Antibody Fv variants against an EthD domain-containing protein

The target is an EthD domain-containing protein from Actinomycetes.

Target sequence: MPKGVLLVESRPSSPDRLDEFNKWYEEVHIPEVLALEGFVSARRLRPLDGDGPIVTIYDVDGEDLGAVASGLSSAARNGAFTWSDSMQMDPPPAMRFLEETPER

Starting Fv, heavy-chain and light-chain variable domains: VH: EVQLVQSGAEVKKPGESLKISCKGSGYTFTESHLGWVRQMPGKGLEWMGDILVGYSIAYYSEKFKVQVTISADKSISTAYLQWSSLKASDTAMYYCARPGRKKGKLEMYWGQGTLVTVSS VL: DIVMTQTPLSLSVTPGQPASISCRSSQSVLAANGANTLHWYLQKPGQSPQLLIYEGSNRAEGVPDRFSGSGSGTDFTLKISRVEAEDVGVYYCMQMYSETFTFGQGTKVEIK

The two are predicted to dock like this:
């Protein structure tokens, strides 16, 4: 099956809300995303030097990665996600769907 | 408490522009999307489009995507539905609506509606 | 667009009697995560619509247990076990599966 990732860069709404942001993201948001077909697993990474956004990488796979991506937007518009004001939305998280390149 | 308060009724002529509003309160405006629904006199509900407010991404029904613009101003927690040139067939009630979740249960909040009358 | 077809379009019911409304979609509205994206709304006379049933079968907050929803895929049913005067209005099914959401035509429920 075609494989790829969803790469998300996000920040807490303020530095003093970092723990709240991480707790919500890990305990609420990630489980809701992983419930969507095609989202396999998730990893969270912080900048090594402490500067920059928190990175969440979702492993995705499916016969049609475009449909997996559409499933995410549809879920958001269906009210499937529990949001938190501990996540910065100005600017909003940066998101990219990426597919694995062919090996050779 | 979550509330959506829409701008007042409008009486317009064909060819005029119009921008109606929906102001959200009682929640963090950027946490959800907000949709617009048309109801022509004596007719059913039609989804026109919606906006993921935090990301400023608008989605449109094919029927409406060249006829209206959906936007939001995060600084005043307000979403907009806008026509550049009204037609008599735009006479309708327009509702804004937003989904939400409370303890895992879906909730849907609706504005009170804005009546738009377009006549010559 | 996914076409949502409701039957009947009009119902006249004696108070205390049951009512049943069917909604059929032109294709499956089951999301990739298995979630049902079919919702039911009631619009009472002179009011904004209100959510009754979400995801096929779950009652929204404050909705009496005489309302129930069932079905999946393409065929859905809303039932009212005992119709009361306050249940008068137009009932809509709505799919939120595709990028273009759609409503059924509506079913008007009246008291005889």
């Amino acid at each position: 099956m075609p494989k790829g990732v969803l790469l998300v860069e996000s920040r807490p709404s303020s530095p003093d809300r970092l723990d709240e942001f991480n707790k919500w993201y890990e305990e609420v948001h990630i489980p809701e995303v992983l419930a969507l077909e095609g989202f396999v697993s998730a990893r969270r990474l912080r900048p090594l030097d402490g500067d920059g956004p928190i990175v969440t990488i979702y492993d995705v796979d499916g016969e049609d990665l475009g449909a997996v991506a559409s499933g995410l937007s549809s879920a958001a518009r269906n009210g499937a996600f529990t949001w938190s004001d501990s996540m910065q939305m100005d600017p909003p998280p940066a998101m990219r769907f990426l597919e694995e390149t062919p090996e050779r | 408490e979550v509330q959506l308060v829409q701008s007042g009724a409008e009486v317009k002529k064909p060819g005029e522009s119009l921008k109606i509003s929906c102001k959200g309160s009682g929640y963090t405006f950027t946490e959800s999307h907000l949709g617009w629904v048309r109801q022509m006199p004596g007719k059913g509900l039609e989804w026109m489009g919606d906006i993921l407010v935090g990301y400023s991404i608008a989605y449109y029904s094919e029927k409406f995507k060249v006829q209206v613009t959906i936007s939001a101003d995060k600084s005043i927690s307000t979403a907009y539905l806008q026509w550049s040139s009204l037609k008599a067939s735009d006479t309708a009630m327009y509702y804004c609506a937003r989904p939400g979740r409370k303890k895992g249960k879906l909730e849907m909040y609706w504005g009170q509606g804005t009546l738009v009358t377009v006549s010559s | 667009d996914i076409v949502m077809t409701q039957t009947p379009l009009s119902l006249s019911v004696t108070p205390g009697q049951p009512a049943s409304i069917s909604c059929r979609s032109s294709q499956s509205v089951l999301a990739a995560n298995g979630a049902n994206t079919l919702h039911w709304y009631l619009q009472k006379p002179g009011q904004s619509p209100q959510l009754l049933i979400y995801e096929g079968s779950n009652r929204a907050e404050g909705v009496p247990d005489r309302f129930s929803g069932s079905g999946s895929g393409t065929d859905f049913t809303l039932k009212i076990s005992r119709v009361e005067a306050e249940d008068v209005g137009v009932y809509y099914c709505m799919q939120m599966y595709s990028e273009t959401f759609t409503f059924g035509q509506g079913t008007k429920v009246e008291i005889k």

The site takes in a helical stretch around target Arg77 and Asn78, the following loop from Gly79 through Trp83 and Asp85, and a nonpolar patch of Met89, Pro92, Pro93 and Met95. Numbering is sequential along each chain and follows no antibody scheme. All structures and binding changes here are computed predictions, not observations. Each trial is made on, and compared with, the template: the best design so far, initially the starting Fv.

Trial 1. The heavy-chain Arg101Lys + light-chain Glu99Gln variant is predicted to be much less able to bind. In the template, heavy-chain Arg101 lies against target Gly79 and hydrogen-bonds to its backbone, while the backbone of light-chain Glu99 bonds to target Arg77. The variant cannot be placed reliably. Lysine keeps the charge but may miss arginine's bonding geometry, though neither swap can be blamed alone.

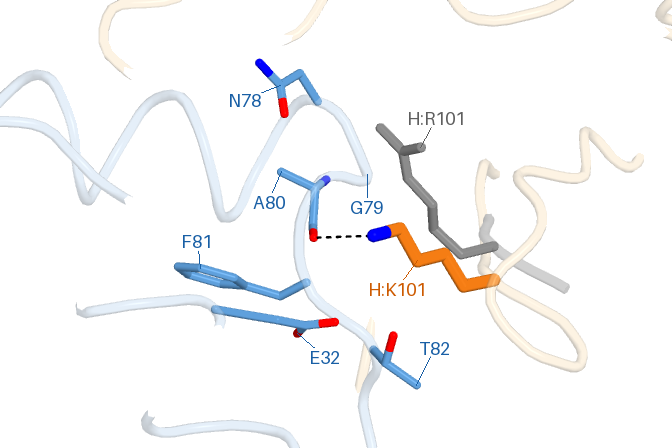
Heavy-chain Arg101Lys near target Asn78, Gly79 and Ala80, with the old side chain gray, the new one orange and target residues blue. Throughout, dashed lines are the polar contacts of just the one model drawn; the text goes by what most predictions agree on, which may be fewer bonds.

Trial 2. Change: heavy-chain Tyr55Asp + light-chain Glu99Gln. Predicted hold on the target: looser. Heavy-chain Tyr55 covers target Met89, Pro92, Pro93 and Met95, a nonpolar surface that a short, charged aspartate would probably suit poorly. The new contacts are uncertain, and the light-chain swap may contribute.

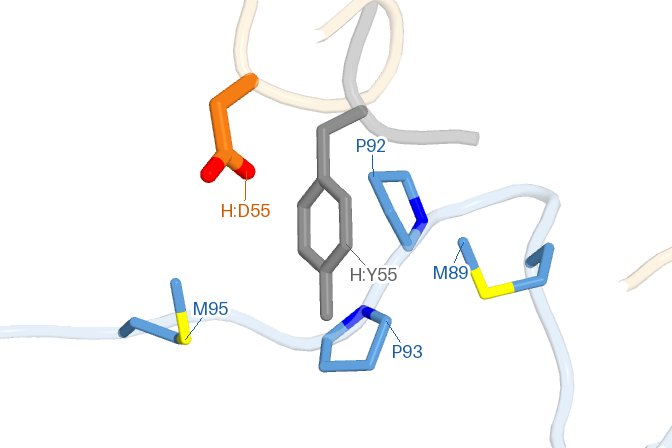
Heavy-chain Tyr55Asp beside target Met89, Pro92, Pro93 and Met95.

Trial 3. If heavy-chain Leu106His + light-chain Glu99Thr were made, binding would be expected to suffer. Heavy-chain Leu106 only grazes target Asn78, and light-chain Glu99 holds target Arg77 through its own backbone. A branched threonine could distort that backbone, but without a dependable structure the cause stays open.

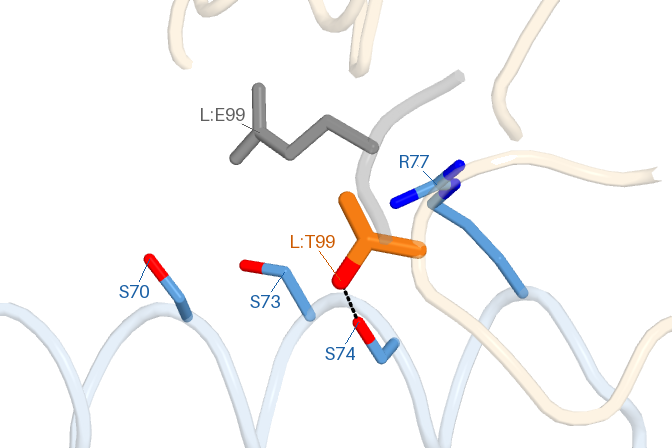
Light-chain Glu99Thr with target Ser70, Ser73, Ser74 and Arg77.

Trial 4. Heavy-chain Thr28Asn is predicted to leave the Fv less able to bind. This CDR-H1 threonine has no lasting contact with the target, and the variant's placement is unsure, so the contacts do not explain the loss. The starting Fv remains the template.

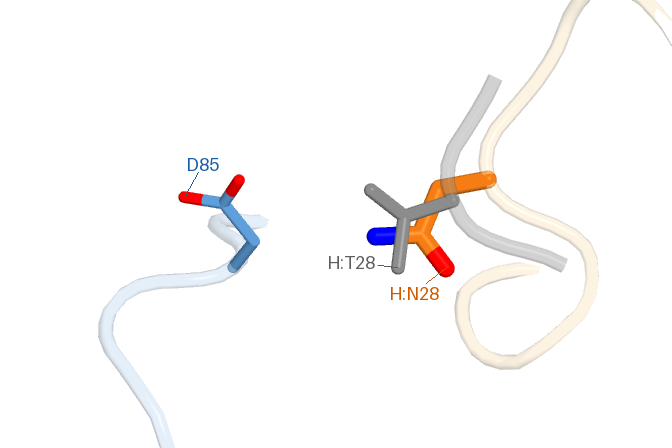
Heavy-chain Thr28Asn shown with target Asp85.

Trial 5. Change: heavy-chain Pro99Leu. Modelled hold on the target: tighter. The CDR-H3 proline merely brushes target Arg77, Asn78 and Gly79, whereas leucine settles against Asn78 and Gly79. Heavy-chain Leu106 now meets target Gly79 too, although the backbone of light-chain Tyr97 loses its hydrogen bond to target Ser74. The longer side chain seems to fill space where the target helix ends. This variant becomes the template.

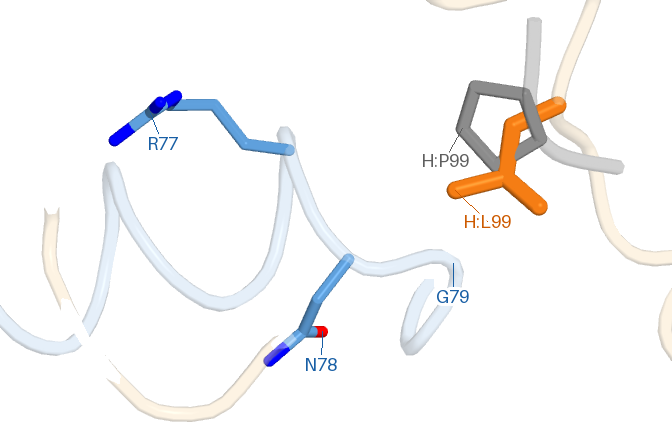
Heavy-chain Pro99Leu beside target Arg77, Asn78 and Gly79.

Trial 6. With heavy-chain Tyr59Leu + light-chain Ala32Leu, binding is expected to be badly compromised. Heavy-chain Tyr59 rests against target Arg77, and light-chain Ala32 just reaches target Glu37. No trustworthy pose emerges. Losing a flat ring beside the arginine could matter, as could adding nonpolar bulk beside the glutamate.

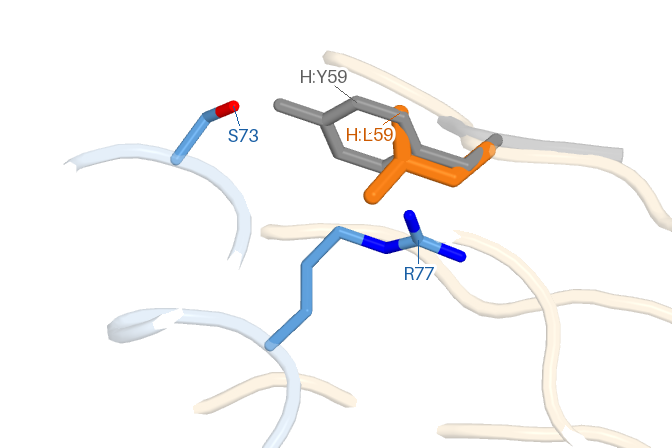
Heavy-chain Tyr59Leu, overlaid on the template's pose, with target Ser73 and Arg77.

Trial 7. The light-chain Phe101Tyr variant is computed to be far less able to bind. The phenylalanine in CDR-L3 sits against target Arg77, and tyrosine adds only a hydroxyl. That group may lack room or a bonding partner, though the variant's structure is too uncertain to show this.

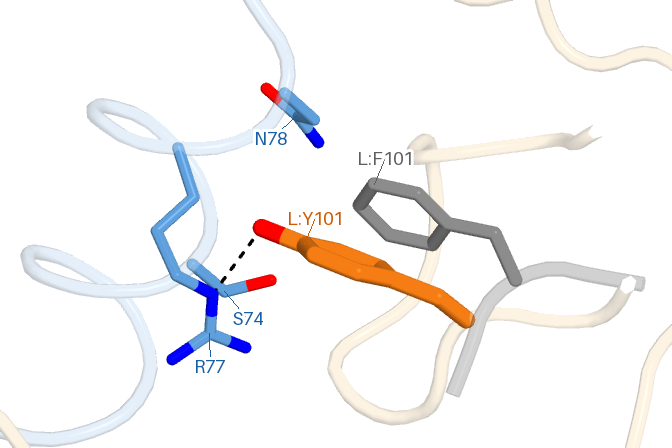
Light-chain Phe101Tyr near target Ser74, Arg77 and Asn78.

Trial 8. Change: heavy-chain Thr30Tyr + light-chain Met96Tyr. Predicted hold: much looser. The positions still touch target Met89 and Asn78, respectively, but the hydrogen bond from the light-chain backbone to Asn78 disappears. Heavy-chain Leu99 also leaves target Gly79, and heavy-chain Glu31 no longer sits near the like charge of target Asp85. One or both rings may nudge the Fv out of register.

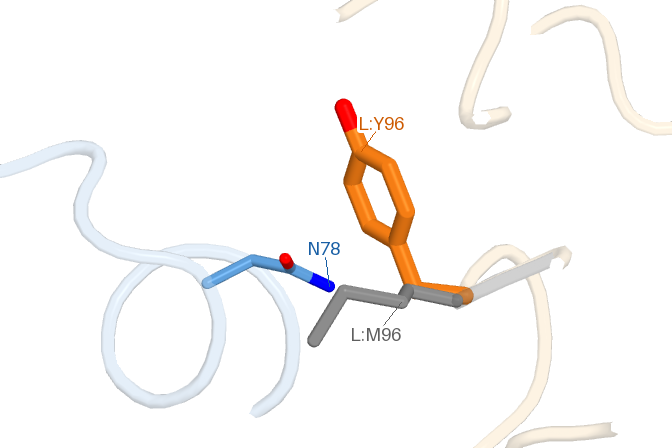
Light-chain Met96Tyr at target Asn78, with the template overlaid on the variant's pose.

Trial 9. If heavy-chain Glu31Leu were made, binding would be expected to improve. The glutamate lies along target Trp83, Ser84 and Asp85, with hydrogen bonds to Trp83 and Asp85, but puts its negative charge near that of Asp85. Leucine gives up those bonds, keeps the packing and extends it to target Met89. Heavy-chain Tyr55 gains a bond to the backbone of target Pro93, while heavy-chain Lys74 loses one to that of Met89. Less repulsion and more nonpolar contact plausibly outweigh the lost bonds. The swap joins the template.

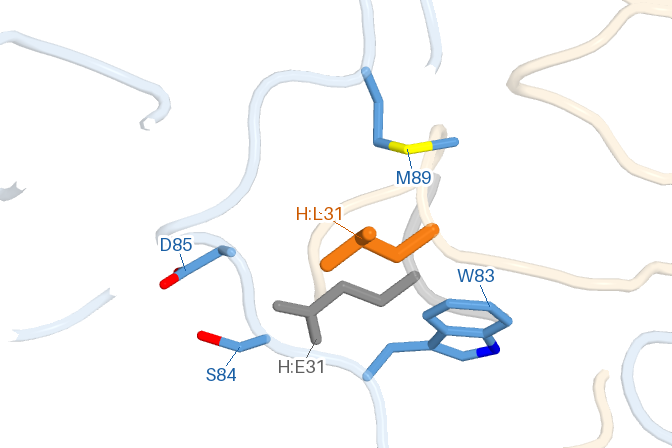
Heavy-chain Glu31Leu with target Trp83, Ser84, Asp85 and Met89.

Trial 10. Heavy-chain His33Trp + heavy-chain Arg101Ile is predicted to leave the Fv much less able to bind. The histidine and arginine hydrogen-bond to the target backbone at Arg77 and Gly79, respectively. Isoleucine's side chain cannot make such a bond, and tryptophan may crowd target Arg77. With no reliable pose and no single swaps, their shares are unknown.

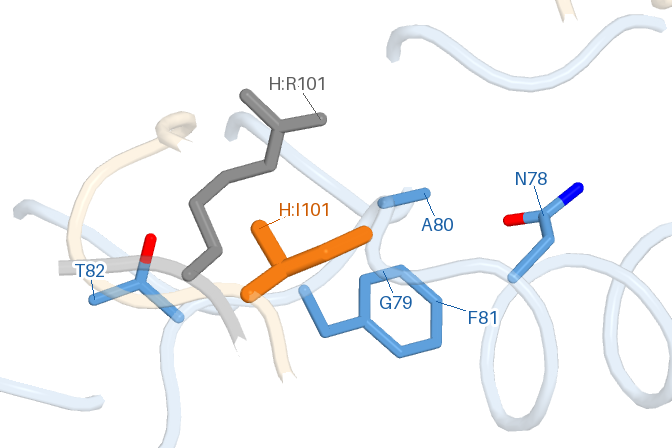
Heavy-chain Arg101Ile, overlaid on the template's pose, beside target Asn78 through Thr82.

Trial 11. Change: heavy-chain Leu31Arg. Computed hold: looser. Arginine bonds to the target backbone at Ser84, Asp85 and Met87 but leaves Trp83. Elsewhere, contacts form with target Ser70 and Ser73, while heavy-chain Leu99 and Leu106 lose target Gly79 and heavy-chain Tyr55 loses its bond to target Pro93. The new hydrogen bonds appear to come at the price of a shifted fit.

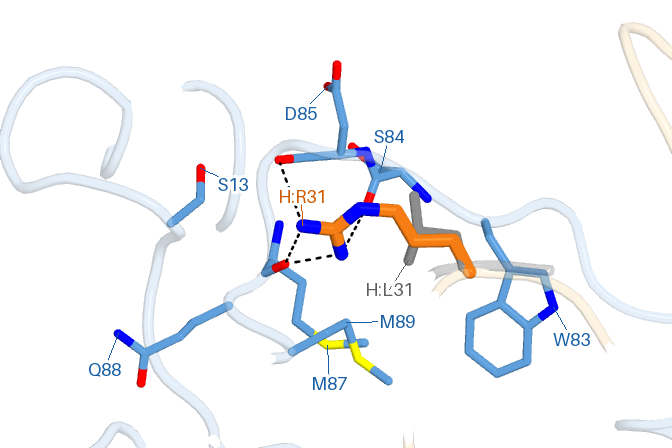
Heavy-chain Leu31Arg among target Trp83, Ser84, Asp85, Met87 and Met89.

Trial 12. With heavy-chain Leu52Asn, binding is expected to improve. Leucine touches target Ala76 and Arg77, whereas asparagine makes no persistent contact. Heavy-chain His33 now lies against target Ala76 and bonds to its backbone instead of Arg77's. The backbone at heavy-chain Leu31 regains its bond to target Trp83, though heavy-chain Tyr55 slips off target Met89. The benefit looks indirect, perhaps from letting neighbors settle. The swap is carried forward.

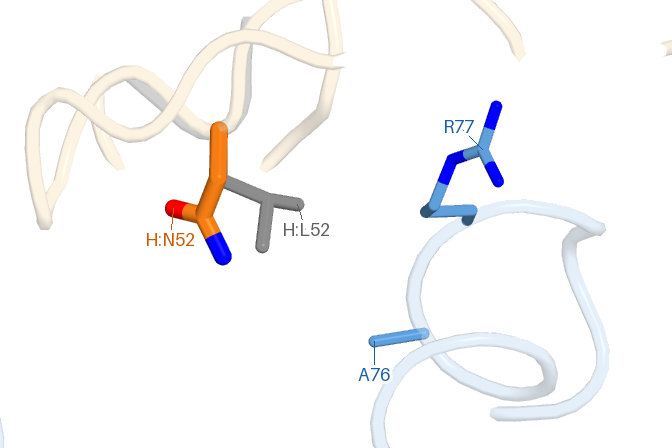
Heavy-chain Leu52Asn near target Ala76 and Arg77.

Trial 13. The heavy-chain Leu31Trp variant is modelled as less able to bind. Tryptophan keeps leucine's packing partners and adds target Met87, but the backbone hydrogen bond to target Trp83 is lost. Taken with glutamate and arginine, this suggests that the position suits a nonpolar side chain of moderate size. Leucine stays.

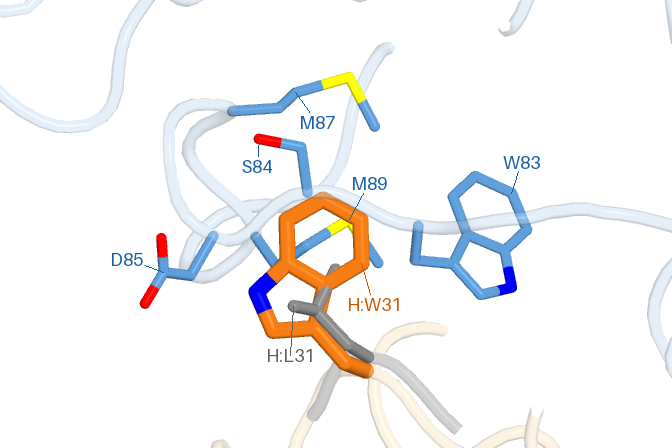
Heavy-chain Leu31Trp with target Trp83, Ser84, Asp85, Met87 and Met89.

Trial 14. Change: light-chain Ala35Arg. Predicted hold: about the same. The CDR-L1 alanine has no stable target contact, while arginine reaches the backbone of target Ala80 with a hydrogen bond. The cost of ordering and desolvating a long side chain may cancel that gain. The template is unchanged.

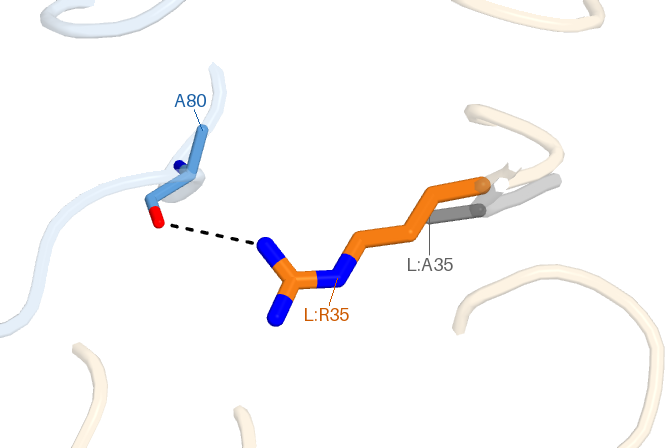
Light-chain Ala35Arg beside target Ala80.

Trial 15. If light-chain Glu99Asp were made, predicted binding would be essentially untouched. Both residues hydrogen-bond to target Arg77 through their own backbone, which may be why a shorter side chain of the same charge is tolerated. The template keeps glutamate.

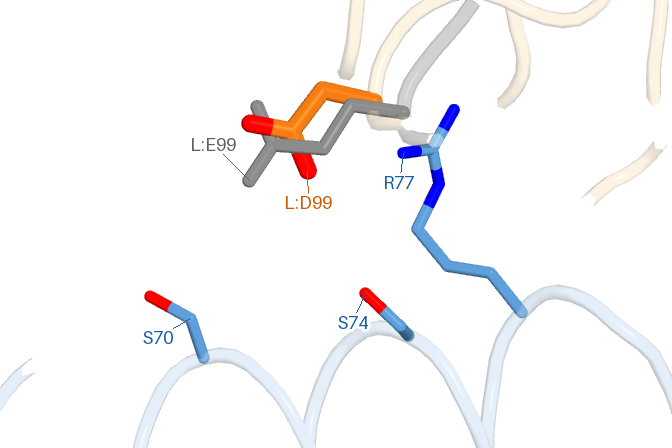
Light-chain Glu99Asp with target Ser70, Ser74 and Arg77.

Trial 16. Heavy-chain Asp50Gly is predicted to leave the Fv far less able to bind. The aspartate forms a salt bridge with target Arg77, and glycine offers nothing in its place. Heavy-chain His33 also loses target Ala76, and heavy-chain Leu31 loses its bond to target Trp83. The charge pair probably anchors the surrounding interface, and the template retains it.

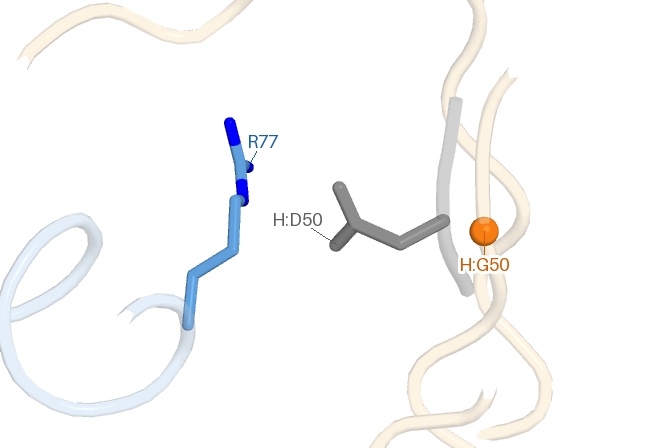
Heavy-chain Asp50Gly next to target Arg77.

Trial 17. Change: heavy-chain Ser32Tyr + light-chain Ala35Arg. Modelled hold: tighter. Neither original residue steadily touches the target. Tyrosine now leans on target Trp83 and arginine again bonds to the backbone of target Ala80, while heavy-chain His33 loses its bond to target Ala76. Since the arginine alone makes little difference on this template, the aromatic contact is the likelier source of the gain, though the swaps may cooperate. Both are kept.

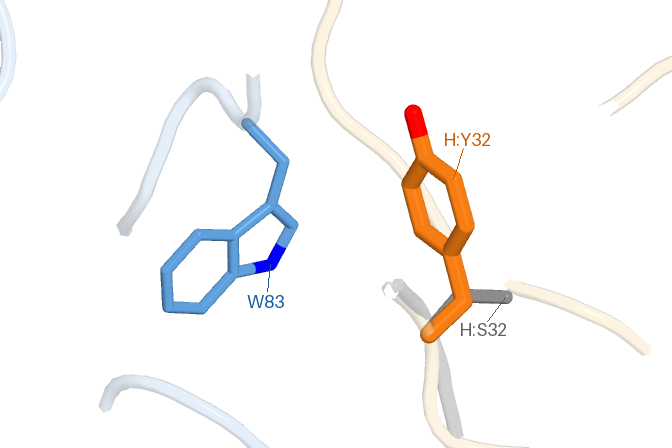
Heavy-chain Ser32Tyr beside target Trp83.

The best design overall carries heavy-chain Glu31Leu + Ser32Tyr + Leu52Asn + Pro99Leu, together with light-chain Ala35Arg. It is predicted to bind far better than the starting Fv, and its interface is modelled with confidence.

Final sequence: VH: EVQLVQSGAEVKKPGESLKISCKGSGYTFTLYHLGWVRQMPGKGLEWMGDINVGYSIAYYSEKFKVQVTISADKSISTAYLQWSSLKASDTAMYYCARLGRKKGKLEMYWGQGTLVTVSS VL: DIVMTQTPLSLSVTPGQPASISCRSSQSVLAANGRNTLHWYLQKPGQSPQLLIYEGSNRAEGVPDRFSGSGSGTDFTLKISRVEAEDVGVYYCMQMYSETFTFGQGTKVEIK

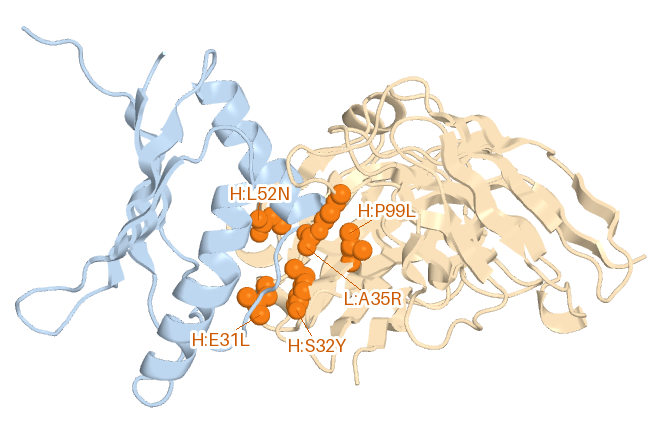
The whole final complex, with the target pale blue, the Fv pale orange and side chains that differ from the start as orange spheres.

The predictions favor a binder that surrounds target Arg77, with an acidic partner at heavy-chain Asp50 and rings at heavy-chain His33, heavy-chain Tyr59 and light-chain Phe101. Single swaps support the aspartate and phenylalanine, while the evidence for the other rings comes from paired swaps. At target Asn78 and Gly79, they favor leucine over proline at heavy-chain position 99, alongside the retained light-chain Met96, heavy-chain Leu106 and hydrogen-bond donor heavy-chain Arg101.

Around target Trp83, the preferred combination is a medium nonpolar residue at heavy-chain position 31 and an aromatic one at 32, with heavy-chain Tyr55 covering target Pro92, Pro93 and Met95. Heavy-chain position 52 does better with asparagine than leucine, and light-chain position 99 accepts either acid.

The predictions argue against charge or a very large ring at heavy-chain position 31, a hydroxyl on light-chain Phe101, and removal of the salt bridge. An added contact is no guarantee of tighter predicted binding, especially when it disturbs the fit elsewhere.